# Side-chain swaps in a nanobody against a DUF4279 protein

The surface covered by this nanobody combined a helix bearing acidic side chains, part of a strand and neighboring loops. It belongs to a DUF4279 domain-containing protein from Pseudomonadota, and the sequence shown may be one domain of that protein. All structures and binding outcomes here were predicted, not measured.

Target sequence: MAVIGRTKATLRVSGDDLLPEDITNSLGGFPTHAQMRGEEIKTPSGKARVAKFGMWRLSATEQEPGDLDYQVSEILDQLTNNLDAWQELADNYKIDLYCGIFMESDMEGISLSPESLQKLGERNILLDLDIYGPDEAD

Starting nanobody: EVQLVESGGGLVQPGRSLTLSCAASGSSSSWKSEGWYRQAPGKQRELVAAINKYGTNYADSVKGRFTISRDNAKNSIYLQMNSLRPEDTALYYCARIPQGTSPKAYWGQGTQVTVSS

A model of the two together, with the target as the first chain:
């Protein structure tokens, strides 16, 4: 397969009444960013907004060239292997891996190993891909 | 028990630099992840920088200004903070996650960084 220019990957746990410290305690790892519903958040432009839901995010190191398998391992190695804990979270919250895939040319491919797919699936993690062509902004 | 001790905080003017350090004492462990976190008053604790076998990770607000590093011989991590801004004012914590099936994060007591005129 062709090599993707770069990839970003972020594990996200979201829910209206999510308390970030509960997620930290359940998964045994700290987020890179978190918010609670009703919290005022300053955007990159400097304007404030009110968070409409709770969110807990853990971002992997950006990879250039892209490597989603490496990023899946980076994230999950920091967190519990206890699948019952993951199932309990999935019963109460949405869990996804949000991936930004940045192509350097019009035709590129990316792969995920069977091991990565198994780890995501058994933890009820939705794979959410946002694919950008070579001329699009991040 | 493992104890993490931060040092290097203080009061500095905007645009200046500081280096934070974090040493571990007690029973030795293999660490799967190590990092610096900060908490400003009234805010959630947030990641500043992390290091593990896969590389380093930085909050967007500090990329290009802060650098995390590890000295294996001293069992220490460092945070080099350049071009400090008032919004970097916070209590800075060292955190380390050991290898194992039930990871438990260890935290230091924190070192205060204040950036003001």
């Amino acid at each position: 397969m062709a090599v993707i220019g770069r990839t970003k990957a972020t594990l996200r746990v979201s829910g209206d009444d999510l308390l970030p410290e509960d997620i930290t305690n359940s998964l045994g790892g700290f987020p890179t960013h978190a918010q609670m519903r009703g919290e005022e958040i300053k955007t990159p432009s400097g304007k404030a907004r009110v968070a409409k839901f709770g969110m807990w995010r853990l971002s992997a190191t950006e990879q250039e060239p892209g490597d989603l398998d490496y990023q899946v391992s980076e994230i999950l190695d920091q967190l519990t292997n206890n699948l019952d804990a993951w199932q309990e979270l999935a019963d109460n919250y949405k869990i996804d891996l949000y991936c930004g895939i940045f192509m350097e040319s019009d035709m590129e491919g990316i792969s995920l190993s069977p091991e990565s797919l198994q780890k995501l699936g058994e933890r009820n993690i939705l794979l959410d891909l946002d694919i950008y062509g070579p001329d699009e902004a991040d | 028990e493992v104890q993490l001790v931060e040092s290097g905080g203080g009061l500095v003017q905007p645009g200046r630099s500081l280096t934070l350090s974090c040493a571990a004492s007690g029973s030795s462990s293999s660490w799967k992840s190590e990092g610096w976190y900060r908490q400003a008053p009234g805010k959630q604790r947030e990641l500043v920088a992390a290091i593990n076998k896969y590389g380093t990770n930085y909050a967007d607000s500090v990329k290009g200004r802060f650098t995390i590093s590890r000295d294996n011989a001293k069992n220490s991590i460092y945070l080099q903070m350049n071009s400090l801004r008032p919004e970097d004012t916070a209590l800075y914590y060292c955190a380390r996650i050991p290898q194992g099936t039930s990871p438990k994060a260890y935290w230091g007591q924190g070192t205060q960084v204040t950036v003001s005129s």

Residues are numbered sequentially along each chain, without an antibody numbering scheme. Initially, binder Lys32 and Tyr54, in the binding loops CDR1 and CDR2, met the target helix around Asp77. Binder Tyr37, Ala105 and Trp107 lay against Phe30 in a target loop. Each variant was made from and compared with the best design so far, called the reference.

## Asparagine 52 to proline

Binder Asn52, in CDR2, grazed target Glu74 and Gln78. The proline variant underperformed in silico and was dropped. It could not be placed reliably on the target, perhaps because proline restricts the backbone and lacks asparagine's hydrogen-bonding amide.

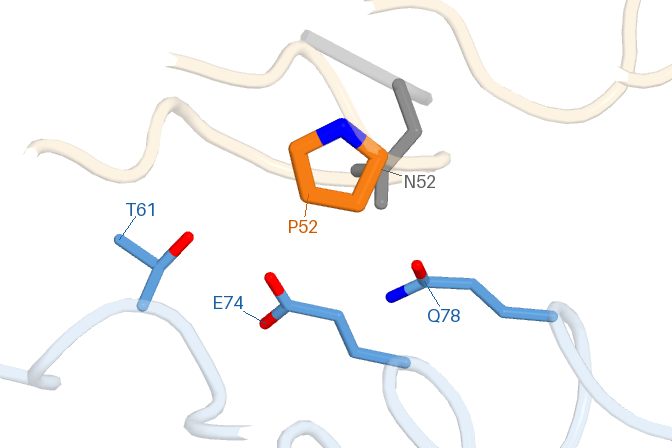
Asparagine 52 to proline, overlaid on the reference pose, with the old side chain gray, the new one orange and target Thr61, Glu74 and Gln78 blue. These views use one predicted model apiece and draw its polar contacts as dashes; the text counts only contacts that most of the models share.

## Lysine 53 to leucine

Binder Lys53, also in CDR2, made marginal contact with target Asp77. Leucine was predicted to weaken binding, so lysine stayed. No dependable complex emerged, but removing a positive charge beside an acidic helix may have cost electrostatic attraction.

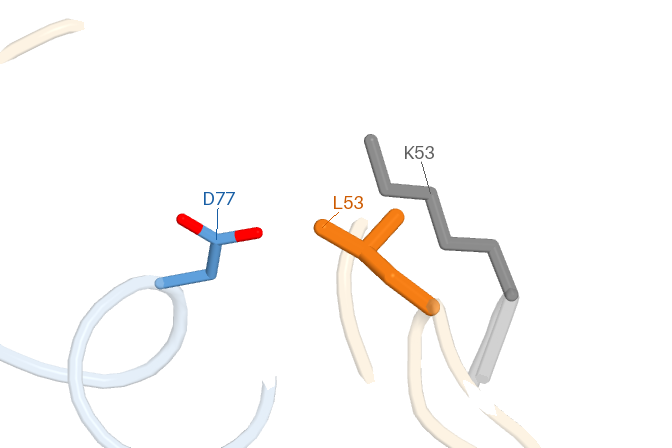
Lysine 53 to leucine, overlaid on the reference pose near target Asp77.

## Asparagine 52 to glutamate

This swap put an acid where binder Asn52 had brushed target Glu74 and Gln78. Predicted binding was greatly reduced, and the swap was discarded. The variant's placement was uncertain, although repulsion from target Glu74 and the longer side chain are both plausible causes.

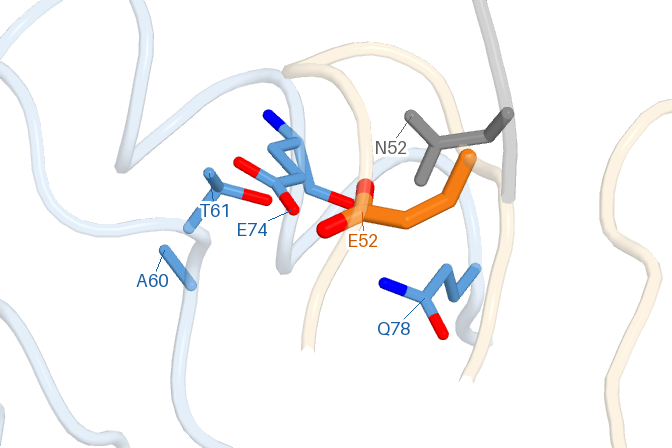
Asparagine 52 to glutamate, overlaid on the reference pose near target Glu74 and Gln78.

## Asparagine 57 to leucine

In CDR2, binder Asn57 lightly touched target Thr32, Ser59, Ala60 and Thr61. Leucine was expected to hurt binding substantially and was rejected. The model offered no trustworthy arrangement, possibly because a purely hydrocarbon side chain suited this hydroxyl-rich patch poorly.

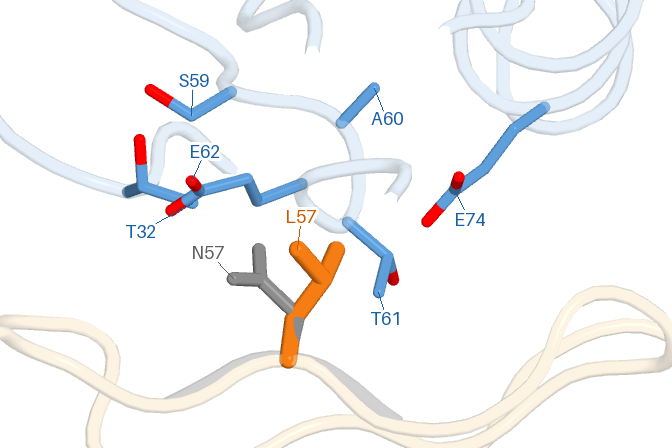
Asparagine 57 to leucine, overlaid on the reference pose near target Thr32, Ser59, Ala60 and Thr61.

## Asparagine 52 to lysine

Here a positive side chain replaced binder Asn52 at the fringe of target Glu74 and Gln78. The variant underperformed badly in silico, leaving the reference in place. Its contacts could not be assigned with confidence. With proline and both charges disfavored, the position probably called for something compact, neutral and polar.

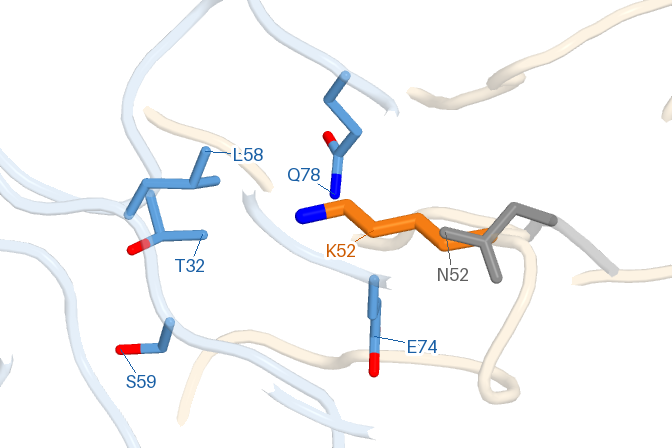
Asparagine 52 to lysine, overlaid on the reference pose near target Thr32, Glu74 and Gln78.

## Lysine 53 to tyrosine

An aromatic ring replaced binder Lys53, which had just reached target Asp77. The swap was predicted to diminish binding and was not kept. The binding geometry was unresolved, but tyrosine and leucine both removed the positive charge, suggesting that it mattered even without close contact.

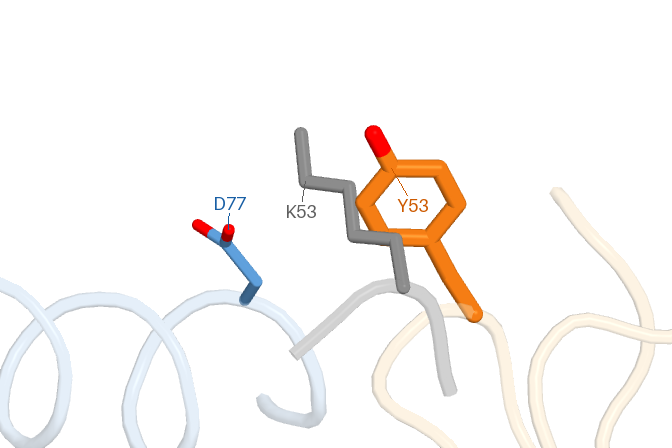
Lysine 53 to tyrosine, beside target Asp77.

## Asparagine 57 to histidine

Binder Asn57, loosely touching target Thr32 and Ser59 through Thr61, was exchanged for a polar ring. Predicted binding was essentially unchanged, and asparagine was retained. Histidine still skimmed target Thr32, Ser59 and Thr61. Unlike leucine, it can donate and accept hydrogen bonds, which may explain why it was tolerated.

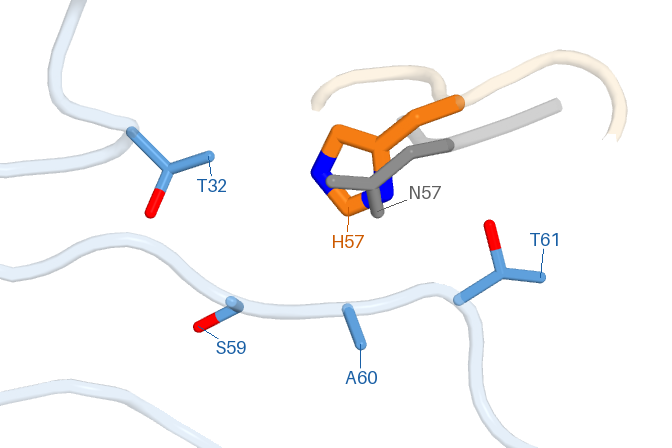
Asparagine 57 to histidine, beside target Thr32, Ser59, Ala60 and Thr61.

## Tyrosine 54 to valine

Binder Tyr54 lay along target Tyr70, Ser73, Glu74 and Asp77, hydrogen-bonding to Asp77 and, through its backbone, to Tyr70. With valine, predicted binding was reduced, so tyrosine remained. No reliable placement was found. A short, branched side chain presumably could replace neither the ring's broad surface nor its hydroxyl.

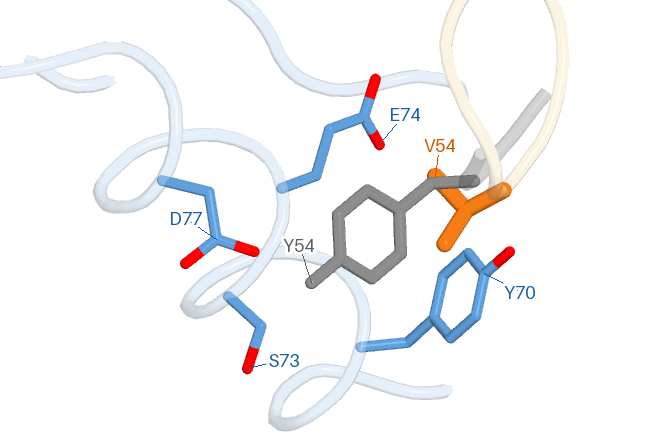
Tyrosine 54 to valine, overlaid on the reference pose near target Tyr70, Ser73, Glu74 and Asp77.

## Tyrosine 54 to serine

This swap kept a hydroxyl but removed the binder ring that rested on the target helix between Tyr70 and Asp77. It was predicted to weaken binding sharply and was set aside. The complex was poorly defined, and serine was probably too short to reproduce tyrosine's packing or its bond to target Asp77.

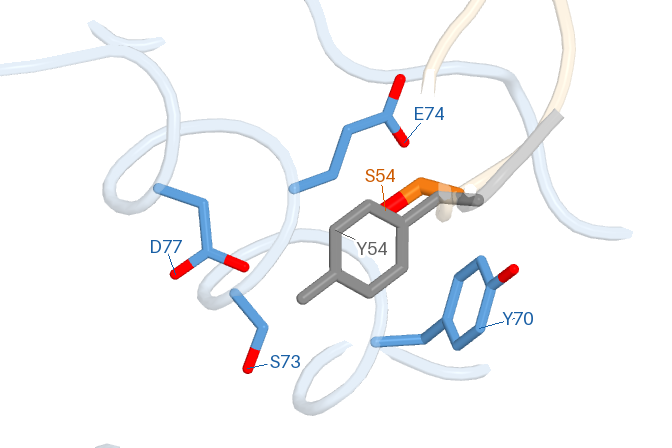
Tyrosine 54 to serine, overlaid on the reference pose near target Tyr70, Ser73, Glu74 and Asp77.

## Proline 103 to tyrosine

Binder Pro103, in CDR3, rested against target Thr80. Tyrosine underperformed in silico and was not adopted. Its contacts were uncertain, but the swap may have loosened the loop or added more bulk than the site could accept.

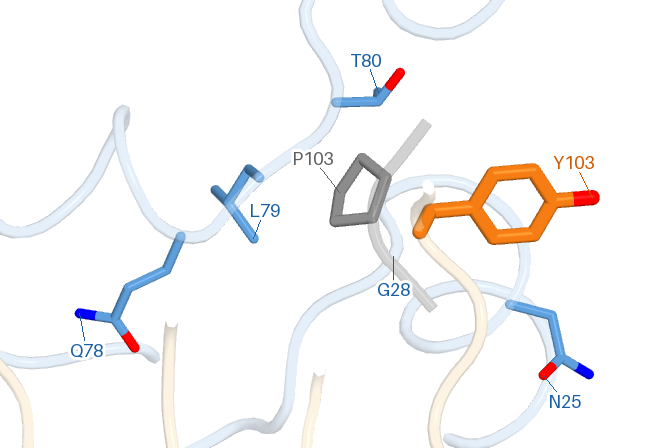
Proline 103 to tyrosine, near target Asn25, Gly28 and Thr80.

## Glutamate 34 to serine

Binder Glu34, in CDR1, had no consistent contact with the target. The serine variant outperformed the starting design in silico and became the reference.

Ser34 itself only grazed target Phe30, but the nanobody shifted. Binder Leu47 moved from target Thr32 onto Phe30 and Pro31, and binder Lys32 gained a hydrogen bond to the backbone of target Gly28. Binder Tyr54 and Ala105 lost their packing against target Tyr70 and Phe30, respectively. Removing a charge that is costly to bury may have let the nanobody settle around the phenylalanine ring.

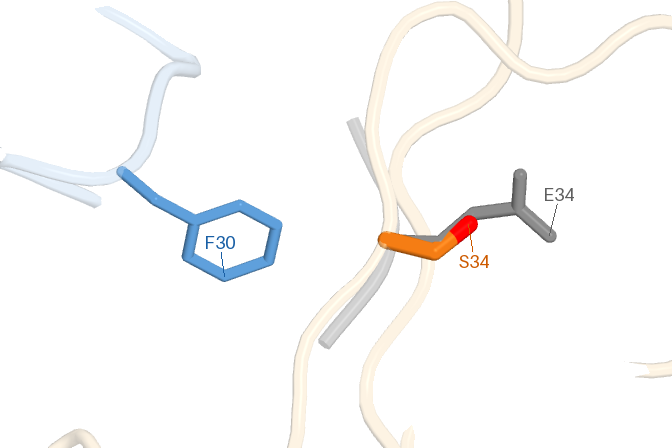
Glutamate 34 to serine near target Phe30, with the old binder overlaid on the new pose.

## Proline 103 to lysine

In the shifted reference, binder Pro103 skirted target Asn25 through Gly28. Lysine was predicted to diminish binding greatly, and proline stayed. The model settled on no convincing complex. Since tyrosine had also fared poorly, proline's compactness or rigidity was probably useful.

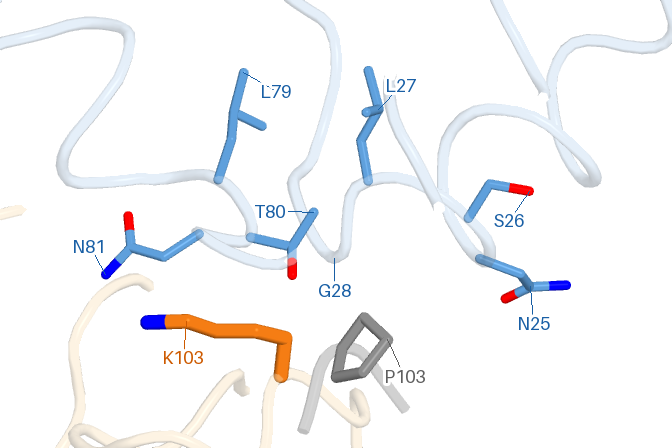
Proline 103 to lysine, near target Asn25 through Gly28 and Thr80.

## Tyrosine 54 to alanine

Binder Tyr54 now lay against target Glu74, Asp77 and Gln78, still hydrogen-bonded to Asp77. Trimming it to alanine was expected to hurt binding severely, so the reference stood. As with valine and serine, the placement was unreliable, supporting the inference that the large ring helped anchor the nanobody in either pose.

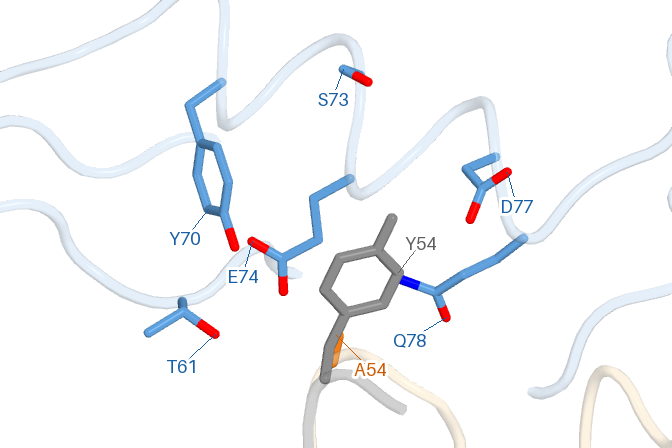
Tyrosine 54 to alanine, overlaid on the reference pose near target Glu74, Asp77 and Gln78.

## Alanine 105 to isoleucine

After the shift, binder Ala105 in CDR3 had no steady partner on the target. With isoleucine, predicted binding was greatly improved, and this variant, still carrying Ser34, became the reference.

Ile105 packed against target Thr24 and Asn25, while binder Lys32 lost its hydrogen bond to target Gly28. The larger hydrophobic side chain probably bridged a gap that alanine could not span. Even polar residues offer surfaces for such packing, as threonine does with its methyl group.

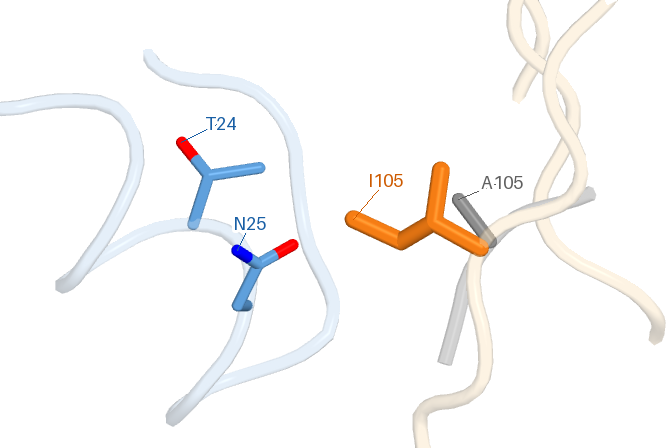
Alanine 105 to isoleucine, beside target Thr24 and Asn25.

## Isoleucine 97 to glycine

Binder Ile97, in CDR3, covered target Gly28, Gly29 and Phe30. The glycine variant underperformed by a wide margin in silico and was discarded.

Gly97 scarcely reached target Gly28 and Phe30. Binder Ile105 moved from target Thr24 and Asn25 to Gly28, and binder Lys32 no longer packed against target Gln78. Target glycines leave the backbone accessible, and Ile97 likely filled the space above it while steadying nearby contacts.

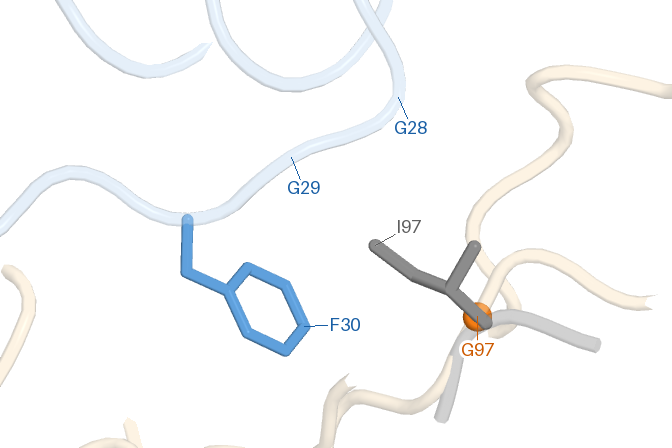
Isoleucine 97 to glycine, beside target Gly28, Gly29 and Phe30.

## The final design

The best design combined glutamate 34 to serine with alanine 105 to isoleucine, and it far outperformed the start in silico, with a confidently modelled interface.

Final nanobody: EVQLVESGGGLVQPGRSLTLSCAASGSSSSWKSSGWYRQAPGKQRELVAAINKYGTNYADSVKGRFTISRDNAKNSIYLQMNSLRPEDTALYYCARIPQGTSPKIYWGQGTQVTVSS

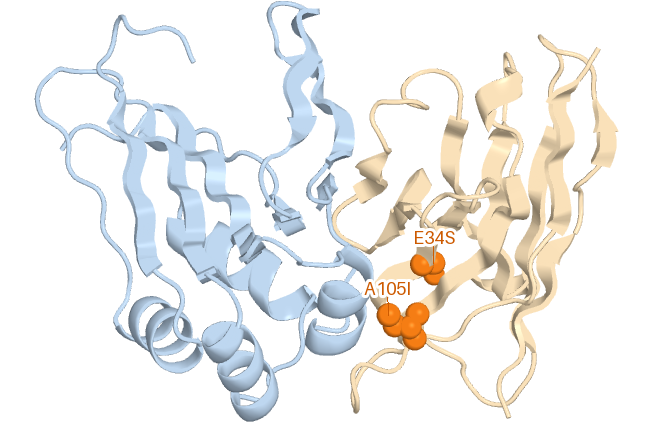
The final complex, with the target pale blue, the binder pale orange and the changed side chains, Ser34 and Ile105, as orange spheres.

## What this target wants from a binder

The predictions favor a largely hydrophobic cradle for target Phe30, including binder Tyr37, Leu47 and Ile97, with small, neutral serine nearby at position 34. They also favor enough hydrophobic bulk at binder position 105 to reach target Thr24 and Asn25.

Along the acidic helix, they favor a ring and hydroxyl at binder position 54, a positive charge at 53 and a compact amide at 52. In the final model, binder Lys53 formed a salt bridge with target Asp77, and binder Asn52 hydrogen-bonded to target Gln78. Binder position 57 appeared to need a polar side chain, with asparagine bonding to the backbone of target Thr32, while proline was preferred at 103, against target Thr80.

The predictions argue against glutamate at binder position 34, charge or proline at 52, uncharged replacements at 53, leucine at 57, large residues at 103, and shrinking the side chain at 54 or 97.